# Substitutions in an antibody Fv designed against a Sneathia PTS EIIA protein

The target, a PTS EIIA type-2 domain-containing protein from Sneathia: MDKLSSYLSLDLIKLHLNANTKEEMLKEMALLVKDKVTNFDKFYEALLDRESAGSTAMENGLCIPHTRNSYVKEFCIAVGTKEEGIDCSSIDGKKSTVFFLIISNDKTKLEHLDALVKISRVVNDEIATMVLSSTKSKEGFIELIKKLELR

The starting antibody Fv: VH: QVQLVQSGAEVKKPGASVKVSCKASGYTFTDYSINWVRQATGQGLEWMGWMNPNRGYTGYAQKFQGRVTMTRNTSISTAYMELSSLRSEDTAVYYCARGPAQLFPEVAFFMDVWGQGTTVTVSS VL: QSVLTQPPSVSAAPGQKVTISCSGSSSNIAGFDVYWYQQLPGTAPKLLIYSDDIRASGIPDRFSGSKSGTSATLGITGLQTGDEADYYCGTADSSSNIGLVFGGGTKLTVL

Modelled complex:
């Protein structure tokens, strides 16, 4: 398993999400990976089911929506930012500003678990989410991730 | 070597409280969660809850809400589980177990290192 | 009583194969990864299998896991007397507040 930055693609990063609610965010993030799934409606239903089973919003403005199901063609991570924040019912009561969507299938279970662990370790405080959510370019976002990985 | 060492056996009366400690060594304490699992004599394992040592966030099993408190002291790499209003049914071995720091259920059940267990006996 | 149902006991002779089932529901086994733990007499539990079918470090390949729908299975081949233990399945459960649940346990006897 490689560094978190090796899982990221520029075409799966969307700075300044349009969403203002958790449901809008889940939909906007899911659409970023539309070409990576075989049945979008079933995939999206599975994503909603996972979120309803327990919020994926973590402390300090990090949110990691995720699902593993048979409608996913390949493992990938999509990224979104919203500097203003979205209320995702996090444990610390803060709005979420950095979003990592992880999608996987039964052949990529190890990548799925590795991504959950790595994102949480790399984006582990309020300063990390603040600098990531203020990023002005996708390339800048990845460079910040590479720097945060080294600390 | 990674290990969790728990405090010694306790004997309590009904209505009292017990606080079990779990001292971690051989790894960075704040990088992992601590889970608490109990086992009554001749019975199965029962998950009580987990605690993230970095900020002290907790998630408790519904059965223990209102009676259990899980805390830590990061300066001495020690987790604590306190159970109040004890009853005879609380007689059990209490284990701490290390898991990933994330509170996500997909990873939290990956409990790779366990303490030796602490016997708590509740009798009148 | 347990959300996850296991047979209370299974037995087989040395060298044989045994399977231990774990039955759950759409709120647990179907939606979340299944874990298996071995508890030798007088000891703390030990992780055997995670993510439904991945062996933990140091676990011999005669231990295997699988999942189908709302049911999971632990398989043990080439049984040895040292395998005599209690075995627990575990997974997340979302039927109320999300939490972790164990099955009731299965006592394996090697005759």
């Amino acid at each position: 398993m490689d560094k978190l930055s090796s899982y990221l693609s520029l075409d799966l990063i969307k700075l300044h999400l349009n969403a203002n609610t958790k449901e809008e965010m889940l939909k906007e993030m899911a659409l970023l990976v539309k070409d990576k799934v075989t049945n979008f409606d079933k995939f999206y239903e599975a994503l909603l089911d996972r979120e309803s089973a327990g919020s994926t919003a973590m402390e300090n403005g990090l949110c990691i929506p995720h699902t593993r199901n048979s409608y996913v063609k390949e493992f990938c991570i999509a990224v979104g930012t919203k500097e203003e924040g979205i209320d995702c019912s996090s444990i610390d009561g803060k709005k979420s500003t950095v979003f990592f969507l992880i999608i996987s299938n039964d052949k990529t279970k190890l990548e799925h678990l590795d991504a959950l662990v790595k994102i949480s370790r790399v984006v582990n405080d309020e300063i990390a989410t603040m600098v990531l959510s203020s990023t002005k370019s996708k390339e800048g976002f990845i460079e910040l991730i590479k720097k945060l990985e080294l600390r | 070597q990674v290990q969790l060492v728990q405090s010694g056996a306790e004997v309590k009366k009904p209505g009292a409280s017990v606080k079990v400690s779990c001292k971690a060594s051989g790894y960075t304490f704040t990088d992992y969660s601590i889970n608490w699992v109990r086992q009554a004599t001749g019975q199965g394992l029962e998950w009580m809850g987990w605690m993230n040592p970095n900020r002290g966030y907790t998630g408790y099993a519904q059965k223990f809400q209102g009676r259990v408190t899980m805390t830590r002291n990061t300066s001495i790499s020690t987790a604590y589980m306190e159970l109040s209003s004890l009853r005879s049914e609380d007689t059990a071995v209490y284990y701490c177990a290390r898991g990933p720091a994330q509170l996500f259920p997909e990873v939290a059940f990956f409990m790779d290192v366990w303490g030796q267990g602490t016997t708590v006996t509740v009798s009148s | 009583q347990s959300v996850l149902t296991q047979p209370p006991s299974v037995s087989a002779a040395p060298g044989q194969k045994v399977t231990i089932s774990c039955s759950g529901s759409s709120s647990n086994i179907a939606g979340f990864d299944v874990y298996w733990y071995q508890q030798l007499p007088g000891t703390a539990p030990k992780l055997l299998i995670y993510s439904d079918d991945i062996r933990a470090s140091g676990i011999p390949d005669r231990f295997s896991g699988s999942k189908s729908g709302t049911s999971a299975t632990l398989g043990i081949t080439g049984l040895q007397t040292g395998d005599e233990a209690d075995y627990y399945c575990g997974t997340a459960d979302s039927s109320s507040n999300i939490g972790l649940v164990f099955g009731g346990g299965t006592k394996l006897t090697v005759l």

On the target, the site includes a helical stretch from Lys109 to Arg121, with nonpolar Leu110, Leu113, Leu116 and Val117 between its charged ends. Another helix supplies Asp49, Arg50 and Ala53, a strand carries His66 and Arg68, and loops add Met58, Glu59, Ile91 and Asn124.

All structures and binding effects here are computed, not measured. Numbering is sequential along each chain, and binder residues are marked heavy-chain or light-chain. Each mutant is built on and compared with the working design, the best so far.

## The Lys109 to Arg121 stretch and nearby target loops

Problem: Heavy-chain Pro100, in CDR-H3, has no lasting contact with the target. What does Pro100 to Leu do?

Solution: Predicted binding is greatly improved, and this mutant becomes the working design. The leucine rests against target Val117, and its backbone hydrogen-bonds to target Arg121, which heavy-chain Asp31 now also engages. Replacing proline probably frees the backbone while adding a side chain suited to the nonpolar helix face.

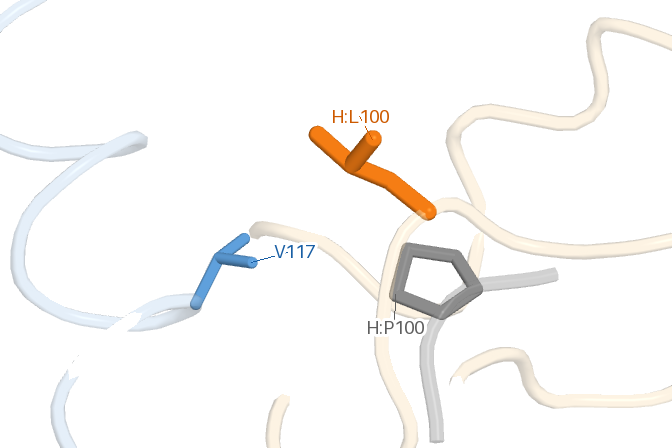
Heavy-chain Pro100 to Leu beside target Val117, with the old side chain gray, the new one orange and the target blue. Throughout, dashed lines are the polar contacts of just the one model drawn; only those that persist from model to model count as bonds in the text.

Problem: Heavy-chain Tyr57 lies against target Glu59, and heavy-chain Ala101 against target Val117. How does Tyr57 to Pro fare together with Ala101 to Arg?

Solution: The mutant ranks far lower and is dropped. The proline has no stable contact, while the arginine reaches target Met58, Ser120 and Asn124 and forms a salt bridge with Glu59. The binder shifts, losing its backbone hydrogen bonds to target Arg121. Either the missing ring or the arginine's bulk could be responsible.

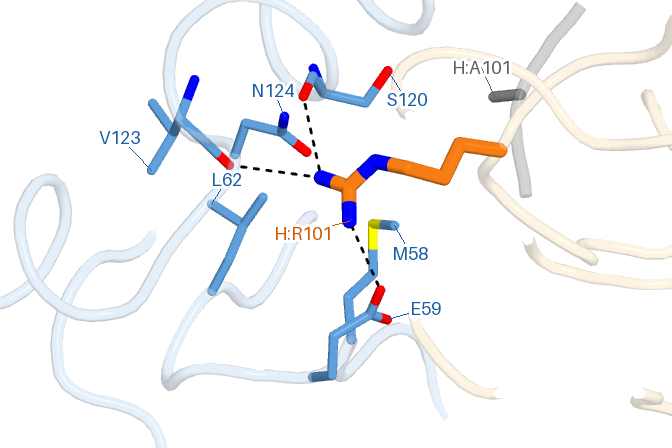
Heavy-chain Ala101 to Arg near target Met58, Glu59, Ser120 and Asn124, with the old binder overlaid on the new pose.

Problem: Light-chain Ser51 makes a backbone hydrogen bond to target Lys109, and light-chain Ser94 touches target Ala53. What follows from Ser51 to Arg with Ser94 to Ile?

Solution: Predicted binding is sharply reduced, so neither is kept. The isoleucine still meets target Ala53. The arginine contacts target Lys109 and Leu113 but comes close to Arg68, and heavy-chain Leu100 loses its hydrogen bond. Repulsion between positive charges is a plausible cause, though the substitutions are not tested separately.

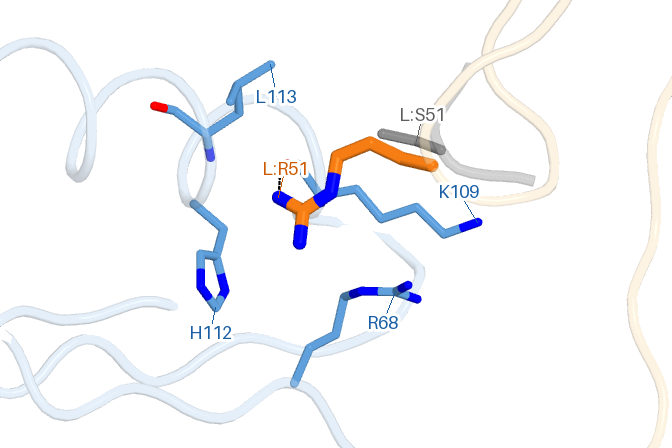
Light-chain Ser51 to Arg among target Arg68, Lys109, His112 and Leu113.

Problem: Light-chain Ile54, in CDR-L2, sits against target Lys109 and Leu110. What is the effect of Ile54 to Leu?

Solution: Predicted binding is essentially unchanged, and the working design keeps isoleucine. Leucine touches the same residues, suggesting that this spot accepts either branching pattern.

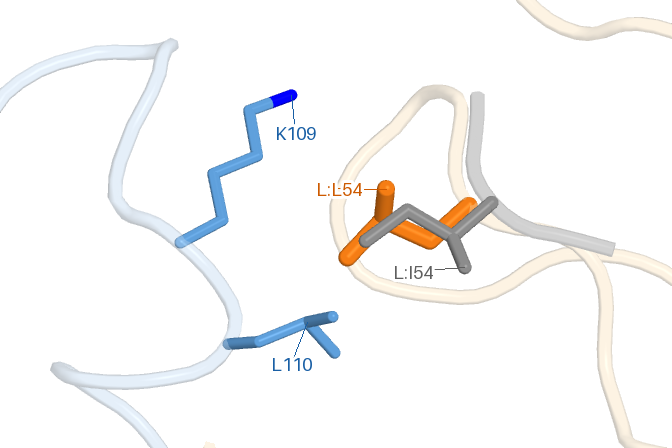
Light-chain Ile54 to Leu beside target Lys109 and Leu110.

## The target surface from Asp49 to His66

Problem: Heavy-chain Leu103 contacts target Met58, while light-chain Ile98 only grazes target Ala53. How does Leu103 to His with Ile98 to Trp compare?

Solution: It underperforms in silico and is set aside. The tryptophan covers target Ala53 and Gly54 and hydrogen-bonds to the Ala53 backbone, but the histidine leaves Met58 and just brushes Ala57. The binder's backbone hydrogen bonds to target Arg121 also disappear. Losing these and the nonpolar contact with methionine may outweigh what the tryptophan adds.

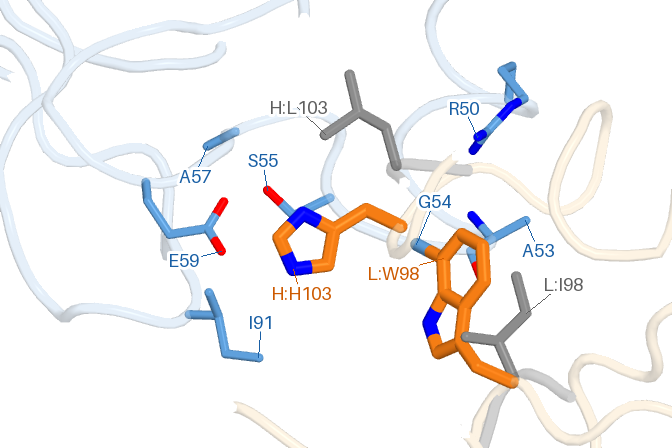
Heavy-chain Leu103 to His and light-chain Ile98 to Trp near target Ala53, Gly54 and Ala57.

Problem: Heavy-chain Arg55, in CDR-H2, hydrogen-bonds to the backbone of target Asn124, and light-chain Gly31, in CDR-L1, has no regular partner. What happens with Arg55 to Ser and Gly31 to Arg?

Solution: The pair is expected to enhance affinity, and both join the working design. The new arginine forms a salt bridge with target Asp49 and touches Ala53. The serine and heavy-chain Asn52 hydrogen-bond to target Glu59, while heavy-chain Asn54 takes over the bond to target Asn124. Giving these acidic residues partners probably helps, but neither substitution can be credited alone.

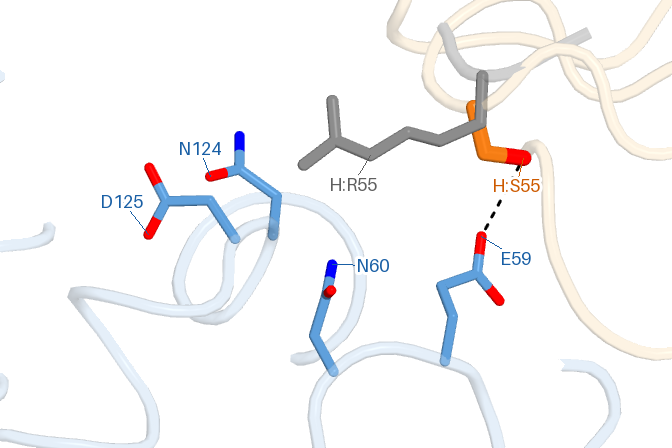
Heavy-chain Arg55 to Ser near target Glu59, Asn60, Asn124 and Asp125.

Problem: Heavy-chain Phe104 nestles among target Thr56, Met58, Ile64, His66 and Leu116, whereas heavy-chain Phe110 makes no consistent contact. Where does Phe104 to Val with Phe110 to Leu rank?

Solution: It ranks higher, and both are carried forward. The valine retains target Met58, His66 and Leu116, and the leucine skims target Leu113. The contacts do not explain the gain, although smaller nonpolar side chains might let CDR-H3 settle more easily.

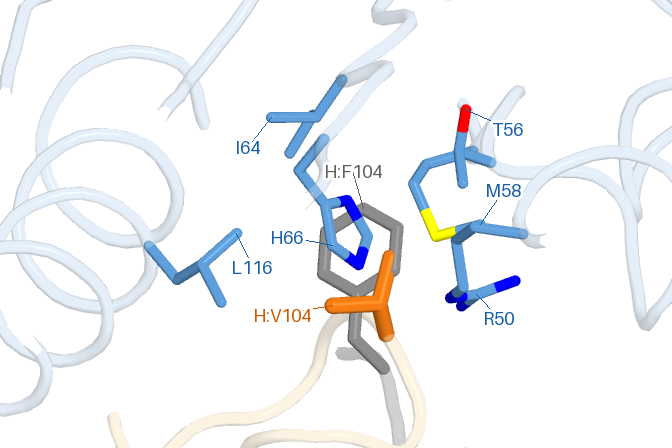
Heavy-chain Phe104 to Val among target Thr56, Met58, Ile64, His66 and Leu116.

Problem: Heavy-chain Tyr32 leans on target Arg121, and heavy-chain Val104 on target Met58, His66 and Leu116. What do Tyr32 to Asp and Val104 to Asn do together?

Solution: Predicted binding is reduced, and the working design stands. The aspartate forms a salt bridge with target Arg121, but heavy-chain Leu100 loses its bond there. The asparagine keeps only target Met58, perhaps because a polar amide suits this largely nonpolar patch poorly.

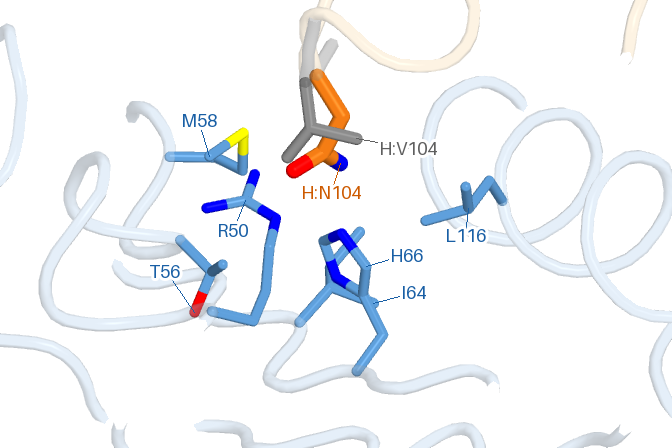
Heavy-chain Val104 to Asn with target Met58, Ile64, His66 and Leu116.

## Heavy-chain contacts at target Glu59, Ile91 and Arg121

Problem: Heavy-chain Tyr57 now lies across target Glu59 and Ile91. What comes of Tyr57 to Arg?

Solution: The mutant ranks about level and is not adopted. Arginine touches the same residues and adds a hydrogen bond to the backbone of target Ile91. Its long side chain seems able to stand in for the ring.

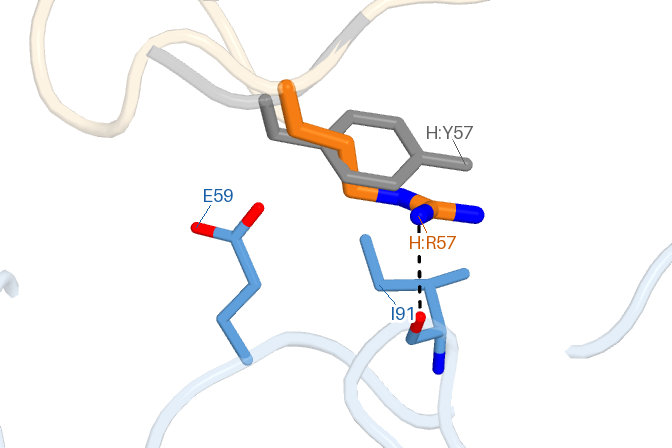
Heavy-chain Tyr57 to Arg beside target Glu59 and Ile91.

Problem: Heavy-chain Tyr57 still contacts target Glu59 and Ile91, and heavy-chain Ala101 contacts target Val117. What if Tyr57 to Arg comes with Ala101 to Leu?

Solution: This combination is expected to reduce affinity greatly and is discarded. The arginine keeps the tyrosine's partners and adds target Asp92, but the leucine meets target Asn124 instead of Val117. Heavy-chain Leu100 loses its hydrogen bond, and heavy-chain Leu103 leaves target Met58. Since the arginine alone is neutral, the leucine is the likely cause, perhaps being too large for the alanine's place.

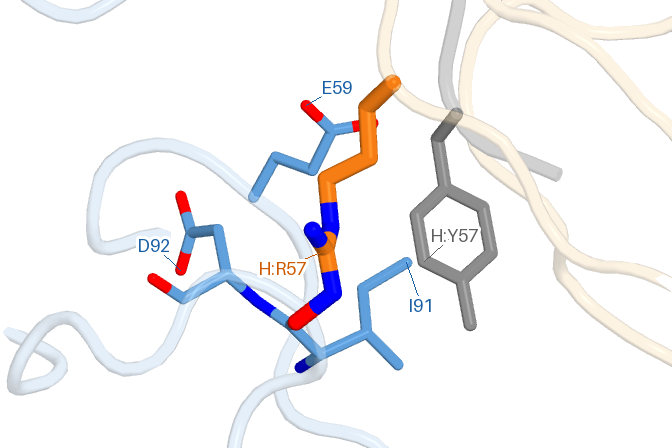
Heavy-chain Tyr57 to Arg with target Glu59, Ile91 and Asp92.

Problem: Heavy-chain Asp31, in CDR-H1, touches target Arg121 and makes a backbone hydrogen bond to it. How does Asp31 to Glu perform?

Solution: Predicted binding is about unchanged, so aspartate stays. Glutamate replaces the hydrogen bond with a salt bridge, while heavy-chain Val104 loses touch with target His66. The gain and losses appear to cancel.

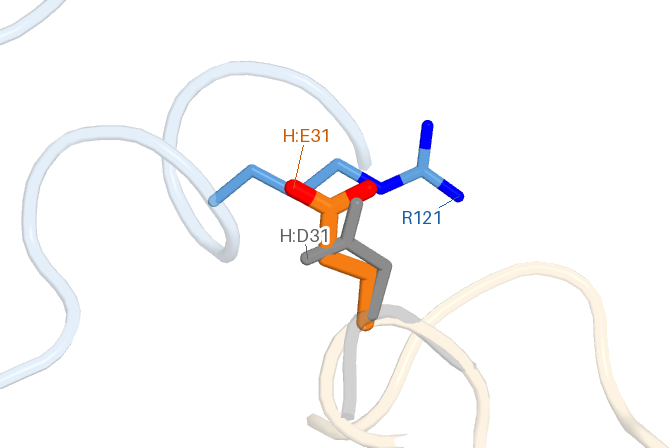
Heavy-chain Asp31 to Glu beside target Arg121.

## CDR-H3 and its flanking loops

Problem: Heavy-chain Leu103 contacts target Met58 and Ser120, while light-chain Arg31 pairs with target Asp49 and touches Ala53. What results from Leu103 to Phe with Arg31 to Phe?

Solution: The mutant ranks lower and is not kept. Light-chain Phe31 lies against target Asp49, Arg50 and Ala53 but cannot form the salt bridge. Heavy-chain Phe103 hardly reaches target Met58, and heavy-chain Ala101 leaves target Val117. Both the lost charge pair and a poorer CDR-H3 fit may contribute.

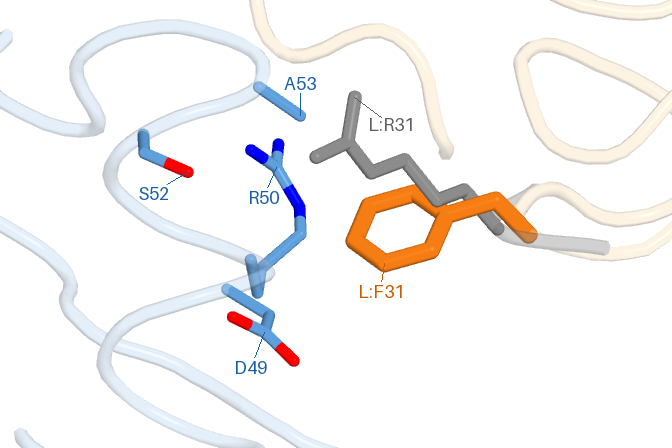
Light-chain Arg31 to Phe near target Asp49, Arg50, Ser52 and Ala53.

Problem: Heavy-chain Ala101 rests on target Val117, and heavy-chain Leu103 on target Met58 and Ser120. How do Ala101 to Leu and Leu103 to Phe behave together?

Solution: They underperform the working design in silico, and both are dropped. The leucine makes only glancing contact with target Asn124, as does the phenylalanine with Met58. Heavy-chain Asp31 and Tyr32 no longer lie against target Arg121. The added bulk probably keeps the loop from seating closely.

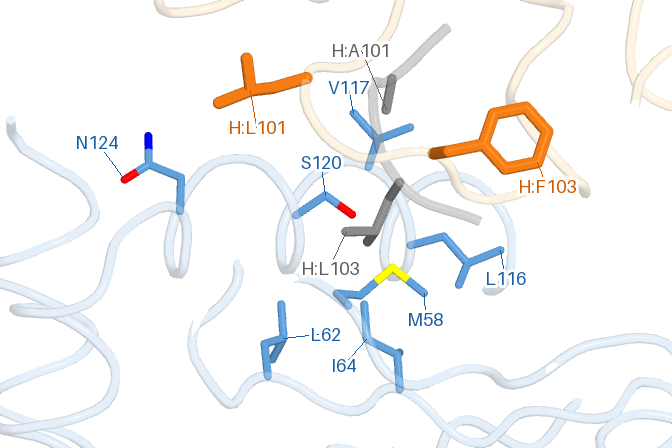
Heavy-chain Ala101 to Leu and Leu103 to Phe near target Met58, Val117, Ser120 and Asn124.

Problem: Heavy-chain Asn54 hydrogen-bonds to the backbone of target Asn124, and light-chain Ile98 now sits on target Ala53 and Gly54. What is the effect of Asn54 to Ser with Ile98 to Lys?

Solution: Affinity is expected to fall, so the working design is retained. Neither new residue holds a contact with the target. Serine may be too short to make the hydrogen bond, and lysine's charge may be a poor match for the small uncharged patch.

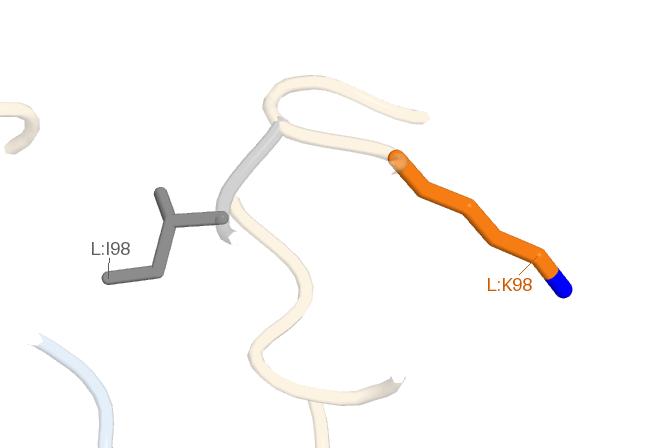
Light-chain Ile98 to Lys, with the old binder overlaid on the new pose and no target residue near enough to draw.

Problem: Heavy-chain Leu100 touches target Val117 and hydrogen-bonds to Arg121, while heavy-chain Glu106 forms a salt bridge with target Arg50 and a hydrogen bond to His66. What happens with Leu100 to Asp and Glu106 to Tyr?

Solution: Predicted binding is greatly reduced, and neither is adopted. The aspartate pairs with target Arg121 but gives up Val117 and the backbone bond. The tyrosine lies against target His66 and Leu116 without the glutamate's polar links, and heavy-chain Leu103 loses its contacts. The new interactions apparently cannot replace the old, though each substitution's share is unknown.

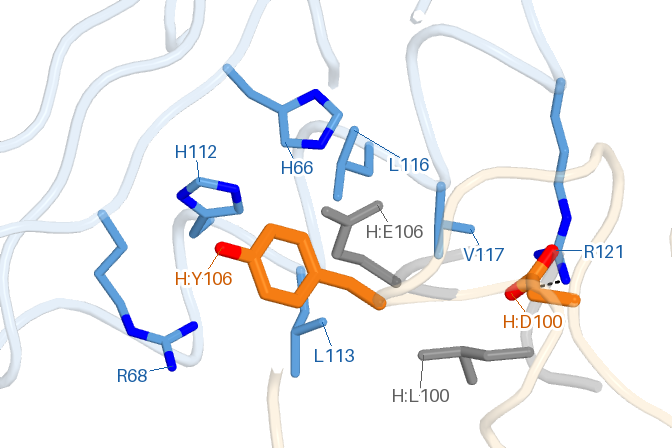
Heavy-chain Leu100 to Asp and Glu106 to Tyr near target His66, Leu116, Val117 and Arg121.

## The whole interface

The best design overall carries heavy-chain Arg55 to Ser, Pro100 to Leu, Phe104 to Val and Phe110 to Leu, plus light-chain Gly31 to Arg. It ranks far higher than the start, and its interface is predicted with confidence.

Its sequence: VH: QVQLVQSGAEVKKPGASVKVSCKASGYTFTDYSINWVRQATGQGLEWMGWMNPNSGYTGYAQKFQGRVTMTRNTSISTAYMELSSLRSEDTAVYYCARGLAQLVPEVAFLMDVWGQGTTVTVSS VL: QSVLTQPPSVSAAPGQKVTISCSGSSSNIARFDVYWYQQLPGTAPKLLIYSDDIRASGIPDRFSGSKSGTSATLGITGLQTGDEADYYCGTADSSSNIGLVFGGGTKLTVL

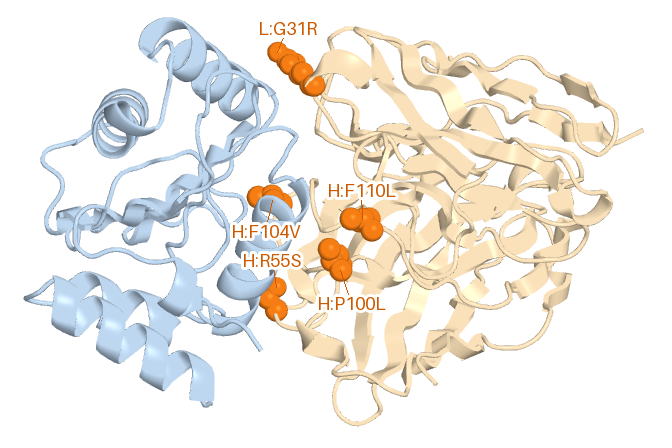
The final complex, with the target pale blue, the binder pale orange and side chains that differ from the start as orange spheres.

The predictions favor a CDR-H3 with nonpolar side chains of modest size: heavy-chain Leu100 and Ala101 on target Val117, heavy-chain Leu103 and Val104 on target Met58, and heavy-chain Val107 on target Leu116. Heavy-chain Leu100 has the most direct support, because the other retained substitutions come in pairs.

Around this core, they favor complementary charges and hydrogen bonds. Heavy-chain Glu106 faces target Arg50, light-chain Arg31 faces target Asp49, and light-chain Asp33, Asp52 and Asp53 meet the basic patch of target Arg68 and Lys109. Heavy-chain Asn52 and Ser55 bond to target Glu59, and heavy-chain Asn54 to target Asn124. There is room for Glu at heavy-chain 31, Arg at heavy-chain 57 and Leu at light-chain 54.

Judging mostly from paired substitutions, the predictions disfavor bulk at heavy-chain 101, rings at heavy-chain 103, a polar residue at heavy-chain 104 and positive charge near target Arg68. Every mutant that loses the backbone hydrogen bond from heavy-chain Leu100 to target Arg121 ranks lower, even when it gains a salt bridge.